# Substitutions in a nanobody against an Actinomycetes STAS domain-containing protein

Target, a STAS domain-containing protein from Actinomycetes: MTAEPMTAMLELPQLSGGRRRAAALVDAGHLPEDLSDASVTIDARQLLAGTESFADELVKILLLDRKAETLNVINVSDDFALFLEQAAKTHSVSRRLVVDRF

Starting nanobody, numbered sequentially along the chain: QVQLVESGGGLVQAGGSLRLSCAASGATSIIDSMTWFRQAPGKEREFVAAVVLEDGSATYLPSVKGRFTISRDNAKNTVYLQMSSLKPEDTAVYYCGGVTVFGDPLRGDVDYWGQGTQVTVSS

All structures and outcomes were computed predictions, and none was confirmed by experiment.

## Variant 1

Changing binder aspartate 32 to tyrosine, glutamate 54 to serine and serine 57 to glycine was predicted to be deleterious. In the starting design, the first incumbent, Asp32 formed a salt bridge with target Arg21, Glu54 hydrogen-bonded to the backbone of target Arg19 and Arg20, and Ser57 was peripheral. The variant could not be placed reliably, possibly because both carboxylates were gone.

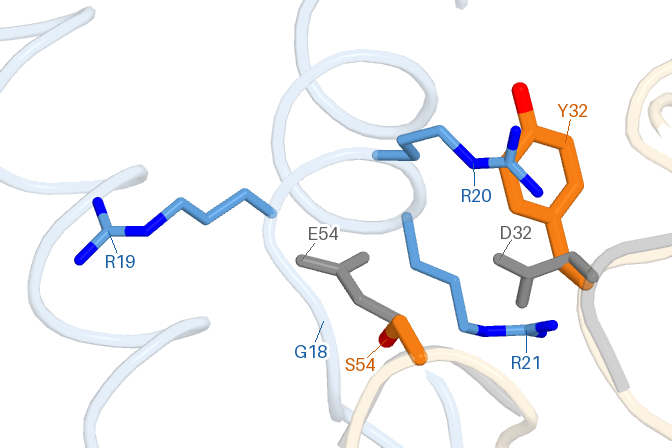
Aspartate 32 to tyrosine and glutamate 54 to serine, overlaid on the incumbent's pose, with old side chains gray, new ones orange and target Gly18 through Arg21 blue. Each close-up shows one of several predicted models, with close polar atoms joined by dashes; some don't hold up in repeat predictions, and the text doesn't count them.

## Variant 2

A binder with aspartate 32 changed to phenylalanine, valine 101 to serine and glycine 103 to aspartate was predicted to bind more weakly. Its position was uncertain. Phenylalanine could not reproduce the salt bridge, and serine offered less nonpolar surface where Val101 had rested against target Arg20 and Ala24. Gly103 had bonded to target Arg21 through its backbone.

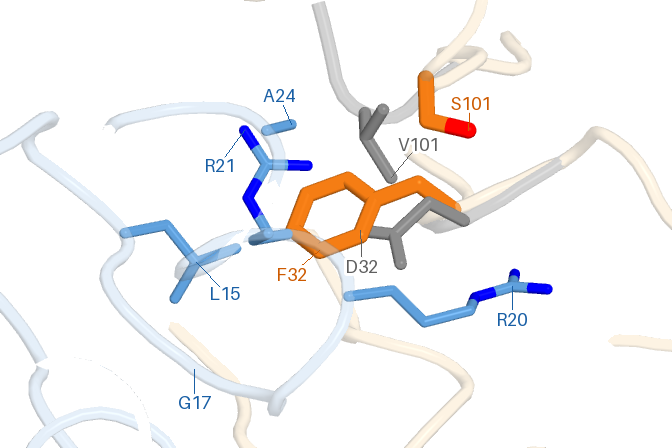
Aspartate 32 to phenylalanine and valine 101 to serine, overlaid on the incumbent's pose near target Arg20, Arg21 and Ala24.

## Variant 3

Substituting binder serine 33 to glutamine and arginine 107 to serine was predicted to destabilize the complex. Ser33 had hydrogen-bonded to target Arg21, while Arg107 only grazed target Gln14 and Gln46. The longer glutamine may have fitted poorly, but no dependable binding geometry emerged.

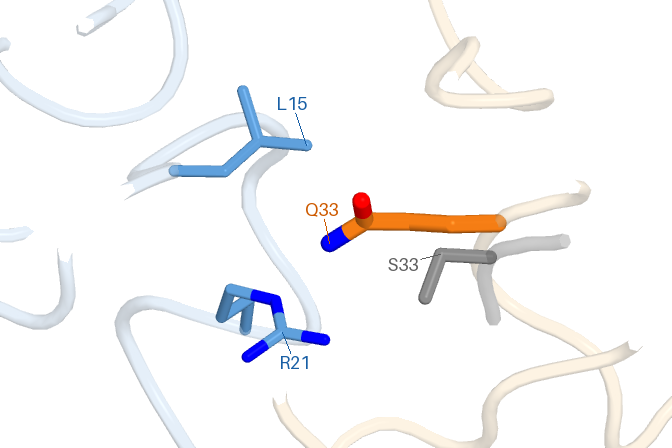
Serine 33 to glutamine, with target Leu15 and Arg21.

## Variant 4

Changing binder serine 33 to glutamine, valine 101 to isoleucine and arginine 107 to threonine gave worse predicted binding. The interface was unresolved. Isoleucine added bulk beside target Arg20 and Ala24, although Gln33 and the loss of Arg107, shared with variant 3, could equally have been responsible.

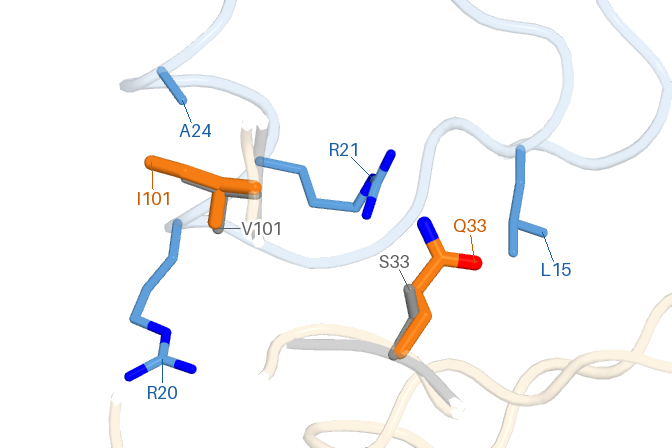
Valine 101 to isoleucine and serine 33 to glutamine, overlaid on the incumbent's pose near target Arg20, Arg21 and Ala24.

## Variant 5

Binder serine 29 to tyrosine, aspartate 55 to threonine and glycine 103 to leucine were together predicted to be deleterious. Ser29 had made little contact, whereas Asp55 had hydrogen-bonded to target Thr51, Ser53 and the Gly18 backbone. Uncharged threonine may have served that network poorly, but without a reliable placement the bulkier Tyr29 and Leu103 could not be excluded.

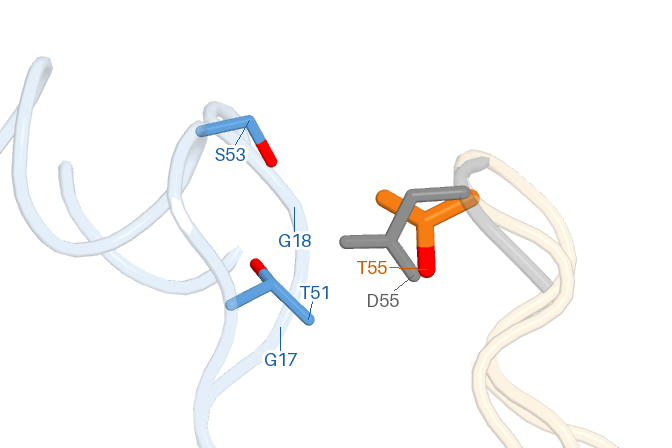
Aspartate 55 to threonine, overlaid on the incumbent's pose near target Gly18, Thr51 and Ser53.

## Variant 6

With aspartate 55 changed to tyrosine and glycine 103 to alanine, the binder was predicted to bind worse. No trustworthy arrangement was obtained. An aromatic ring plausibly suited the hydroxyls of target Thr51 and Ser53 less well than a carboxylate, though this substitution was not isolated.

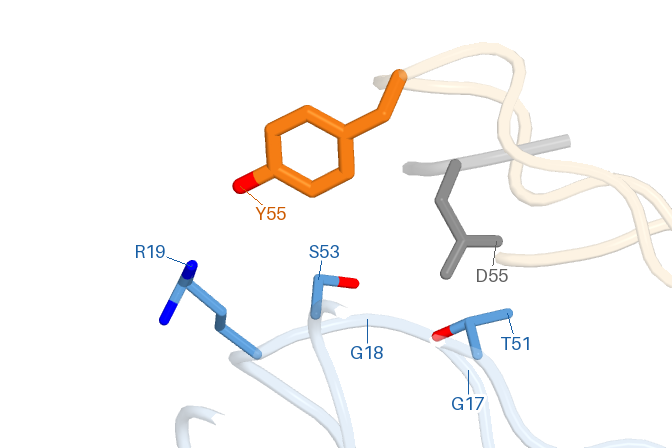
Aspartate 55 to tyrosine, with target Gly18, Thr51 and Ser53.

## Variant 7

Changing binder aspartate 32 to alanine and leucine 106 to isoleucine was predicted to destabilize the complex. Alanine removed the charge paired with target Arg21, and isoleucine reshaped the side chain lying against target Gln14 and Leu15. Either could have accounted for the poorly defined interface.

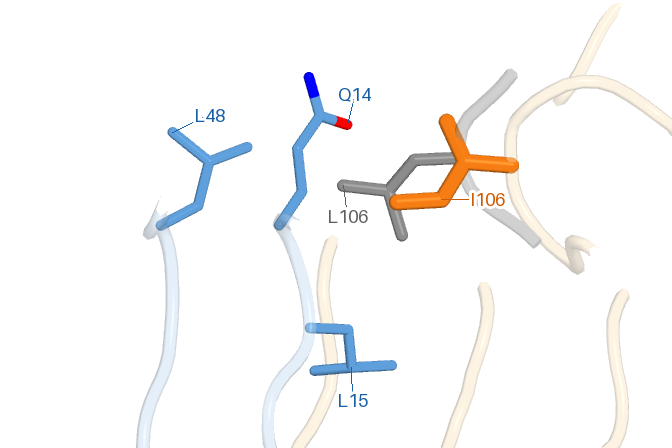
Leucine 106 to isoleucine, with target Gln14, Leu15 and Leu48.

## Variant 8

Binder serine 29 to threonine, aspartate 32 to phenylalanine and leucine 106 to asparagine jointly weakened predicted binding. The variant had no settled orientation, perhaps because it gave up both the salt bridge and the nonpolar leucine. The starting design remained the incumbent.

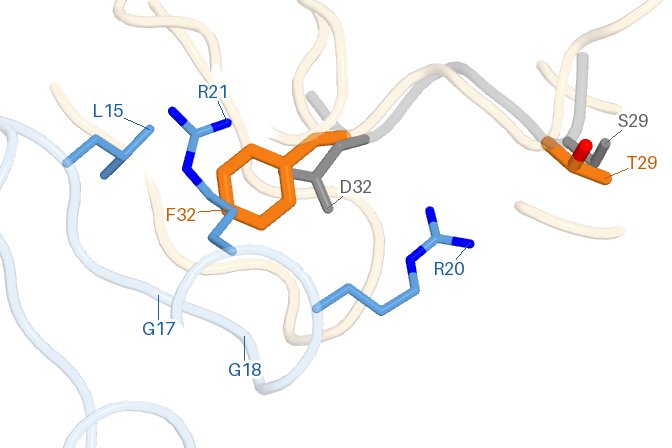
Aspartate 32 to phenylalanine and serine 29 to threonine, overlaid on the incumbent's pose near target Arg20 and Arg21.

## Variant 9

Binder glycine 103 to aspartate, made alone, was predicted to be neutral and was not retained. The backbone hydrogen bond to target Arg21 persisted, although binder Leu106 lost contact with target Leu15. Asp103 by itself was therefore unlikely to explain variant 2.

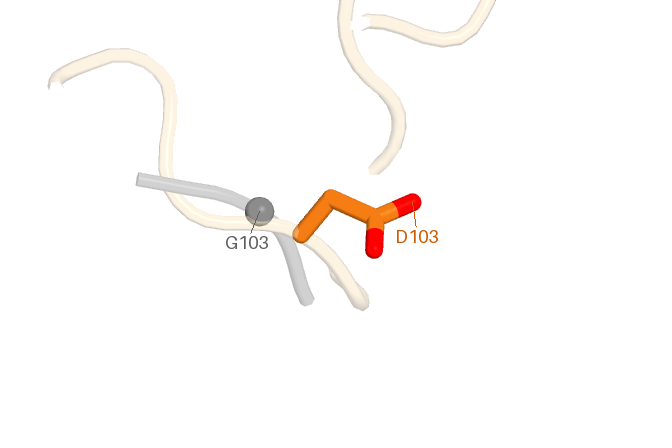
Glycine 103 to aspartate, with no target residue close enough to draw.

## Variant 10

Changing binder glycine 103 to serine was predicted to stabilize the complex greatly, and this variant became the incumbent. Residue 103 kept its backbone bond to target Arg21, while the interface shifted elsewhere. Binder Thr59 met target Ala49, the binder Thr100 backbone bonded to target Arg21, and binder Asp104 bonded to the target Gln14 backbone. Binder Ser33 lost its bond to target Arg21, and binder Asp55 its contacts with target Gly17 and Gly18.

Replacing flexible glycine may have favored a better-fitting CDR3 loop conformation, but the contacts did not explain why serine helped and aspartate did not.

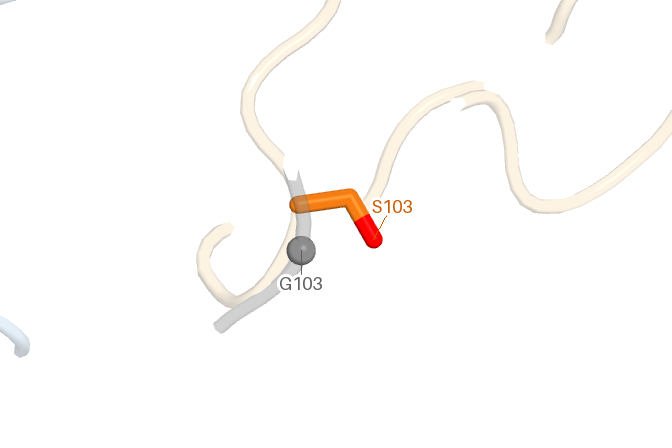
Glycine 103 to serine, with no target residue close enough to draw.

## Variant 11

Binder aspartate 32 to glutamate, aspartate 55 to asparagine and serine 103 to leucine were predicted to be strongly deleterious in combination. The binder could no longer be positioned with confidence. Losing Ser103 was a plausible cause, as were lengthening the partner of target Arg21 and neutralizing that of target Ser53.

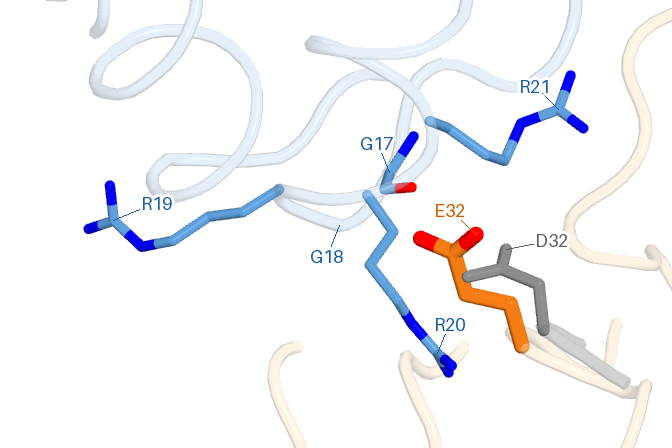
Aspartate 32 to glutamate, with target Gly17 through Arg21.

## Variant 12

After serine 29 was changed to aspartate, valine 99 to alanine and phenylalanine 102 to tyrosine, the binder was predicted to bind more tightly. All three were carried forward. Tyr102 lay against target Ala24, whereas Phe102 had made no consistent contact. Residue 29 lost a backbone hydrogen bond to target Arg20, and residue 99 stayed marginal. The new packing, or added negative charge near the target's arginines, may have helped, but neither was tested separately.

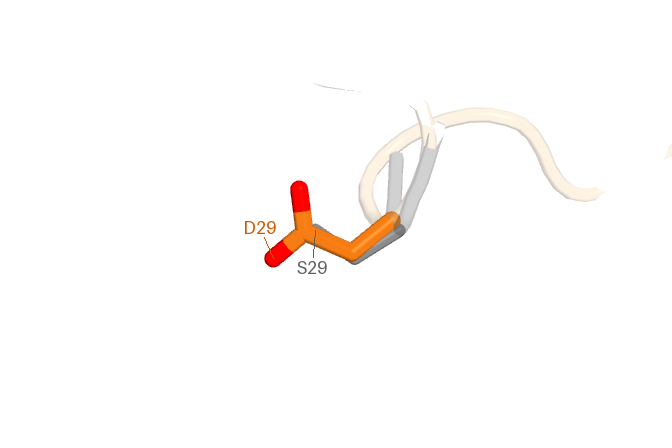
Serine 29 to aspartate, with no target residue close enough to draw.

## Variant 13

Changing binder serine 33 to glycine and leucine 106 to lysine was predicted to destabilize the complex severely. In the incumbent, Ser33 again bonded to target Arg21, and Leu106 nestled against target Gln14, Leu15 and Leu48. Removing the hydroxyl and putting a charge among leucines were both plausibly costly, although the new geometry was too uncertain to interpret.

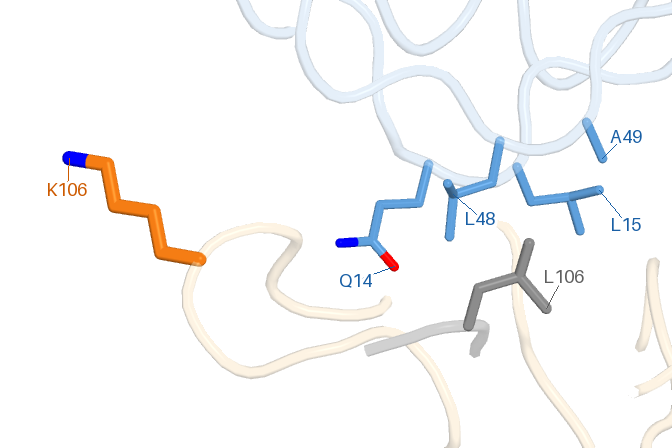
Leucine 106 to lysine, overlaid on the incumbent's pose near target Gln14, Leu15 and Leu48.

## Variant 14

Binder serine 57 to asparagine, threonine 59 to glutamate and aspartate 104 to glutamate were predicted to be neutral overall, so the incumbent stood. Glu59 still touched target Ala49, and Glu104 preserved the bonds to the backbone of target Gln14 and Leu15. Asn57 gained packing against target Thr51, while binder Leu106 lost it against target Gln14, changes that may have offset each other.

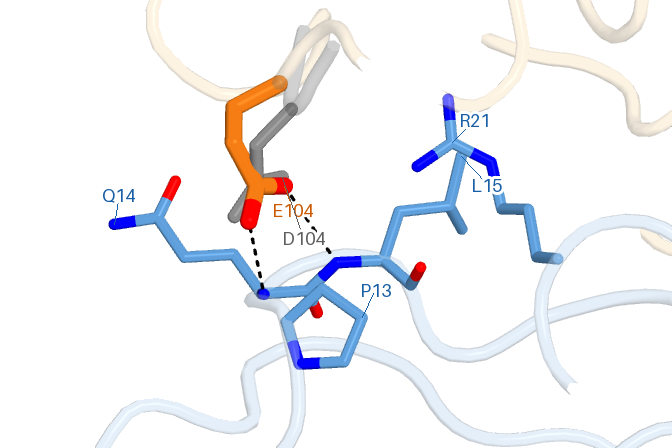
Aspartate 104 to glutamate, with target Pro13, Gln14 and Leu15.

## Variant 15

With only proline 105 changed to leucine, the binder was predicted to bind far more weakly. Pro105 had sat against target Leu15, whereas leucine merely brushed target Arg21. Binder Thr100 and Ser103 lost their backbone bonds to that arginine, and binder Thr59 left target Ala49. New packing by binder Asp32, Val52 and Asp55 did not compensate. Proline's rigid ring probably held CDR3 in shape.

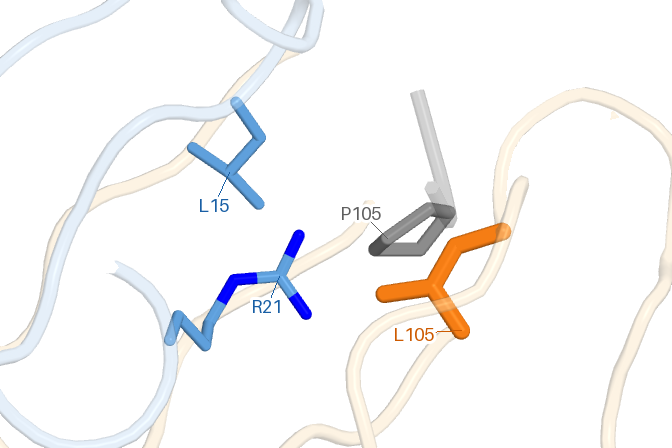
Proline 105 to leucine, with target Leu15 and Arg21.

## Variant 16

Changing binder aspartate 55 to glutamate and arginine 107 to asparagine was predicted to be beneficial, and both entered the incumbent. Asp55 had bonded only to target Ser53, while Glu55 also bonded to target Thr51 and the Gly18 backbone. Asn107 stayed against target Gln14 but lacked arginine's hydrogen bond to target Gln46. Glutamate's longer reach offered a reasonable explanation, although the two effects were not separated.

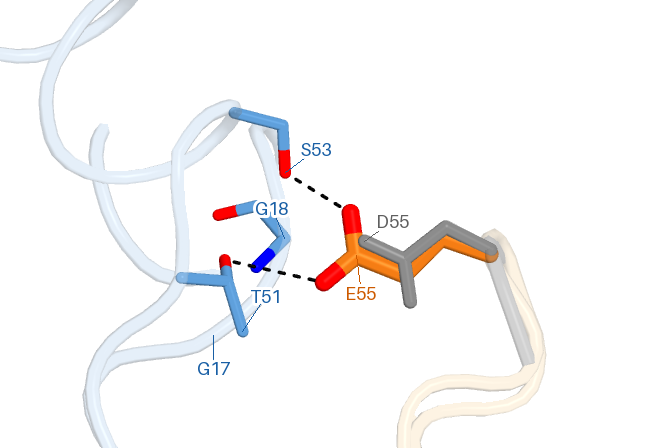
Aspartate 55 to glutamate, with target Gly18, Thr51 and Ser53.

## Variant 17

Binder threonine 100 to tyrosine left predicted binding essentially unchanged and was not kept. Residue 100 bonded to target Arg21 through its backbone, which probably explained the tolerance. Binder Tyr102 gained a hydrogen bond to target Asp27 and contact with target Ala28, without evident benefit.

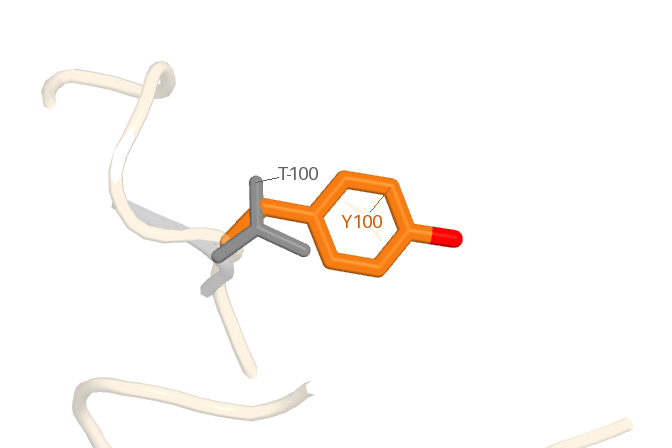
Threonine 100 to tyrosine, with no target residue close enough to draw.

## The best design and what the predictions favored

Variant 16 was best overall and was predicted to bind far better than the starting nanobody. It carried Asp29, Glu55, Ala99, Tyr102, Ser103 and Asn107.

Final sequence: QVQLVESGGGLVQAGGSLRLSCAASGATDIIDSMTWFRQAPGKEREFVAAVVLEEGSATYLPSVKGRFTISRDNAKNTVYLQMSSLKPEDTAVYYCGGATVYSDPLNGDVDYWGQGTQVTVSS

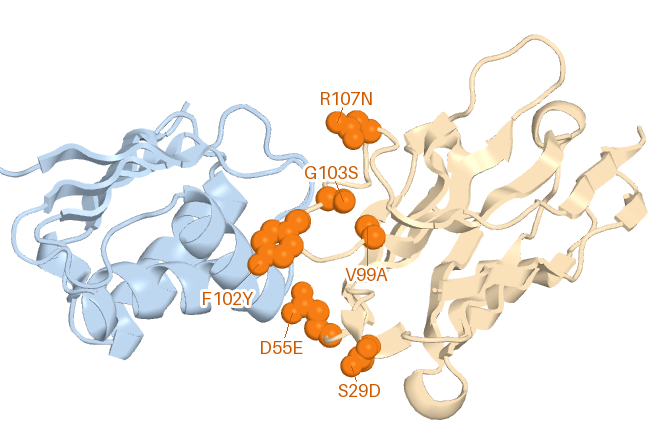
The final complex, with the target pale blue, the binder pale orange and side chains differing from the start as orange spheres.

The predictions favored a binder that surrounded target Arg21, using the carboxylate of Asp32 and the CDR3 backbone at positions 100, 101 and 103. Ser103 and Pro105 had the clearest individual support, probably through loop shape. Acidic side chains also suited the target's backbone and hydroxyl groups: binder Glu54 at target Arg19 and Arg20, binder Glu55 at target Gly18, Thr51 and Ser53, and either acid at binder position 104 beside target Gln14 and Leu15. Nonpolar packing came from binder Val101 and Tyr102 against target Ala24, and binder Val52, Pro105 and Leu106 around target Leu15.

The predictions argued directly against leucine at binder position 105. On evidence from combined substitutions only, they also disfavored replacing binder Asp32, Ser33, Val101 or Leu106, or removing the charge at positions 54 and 55.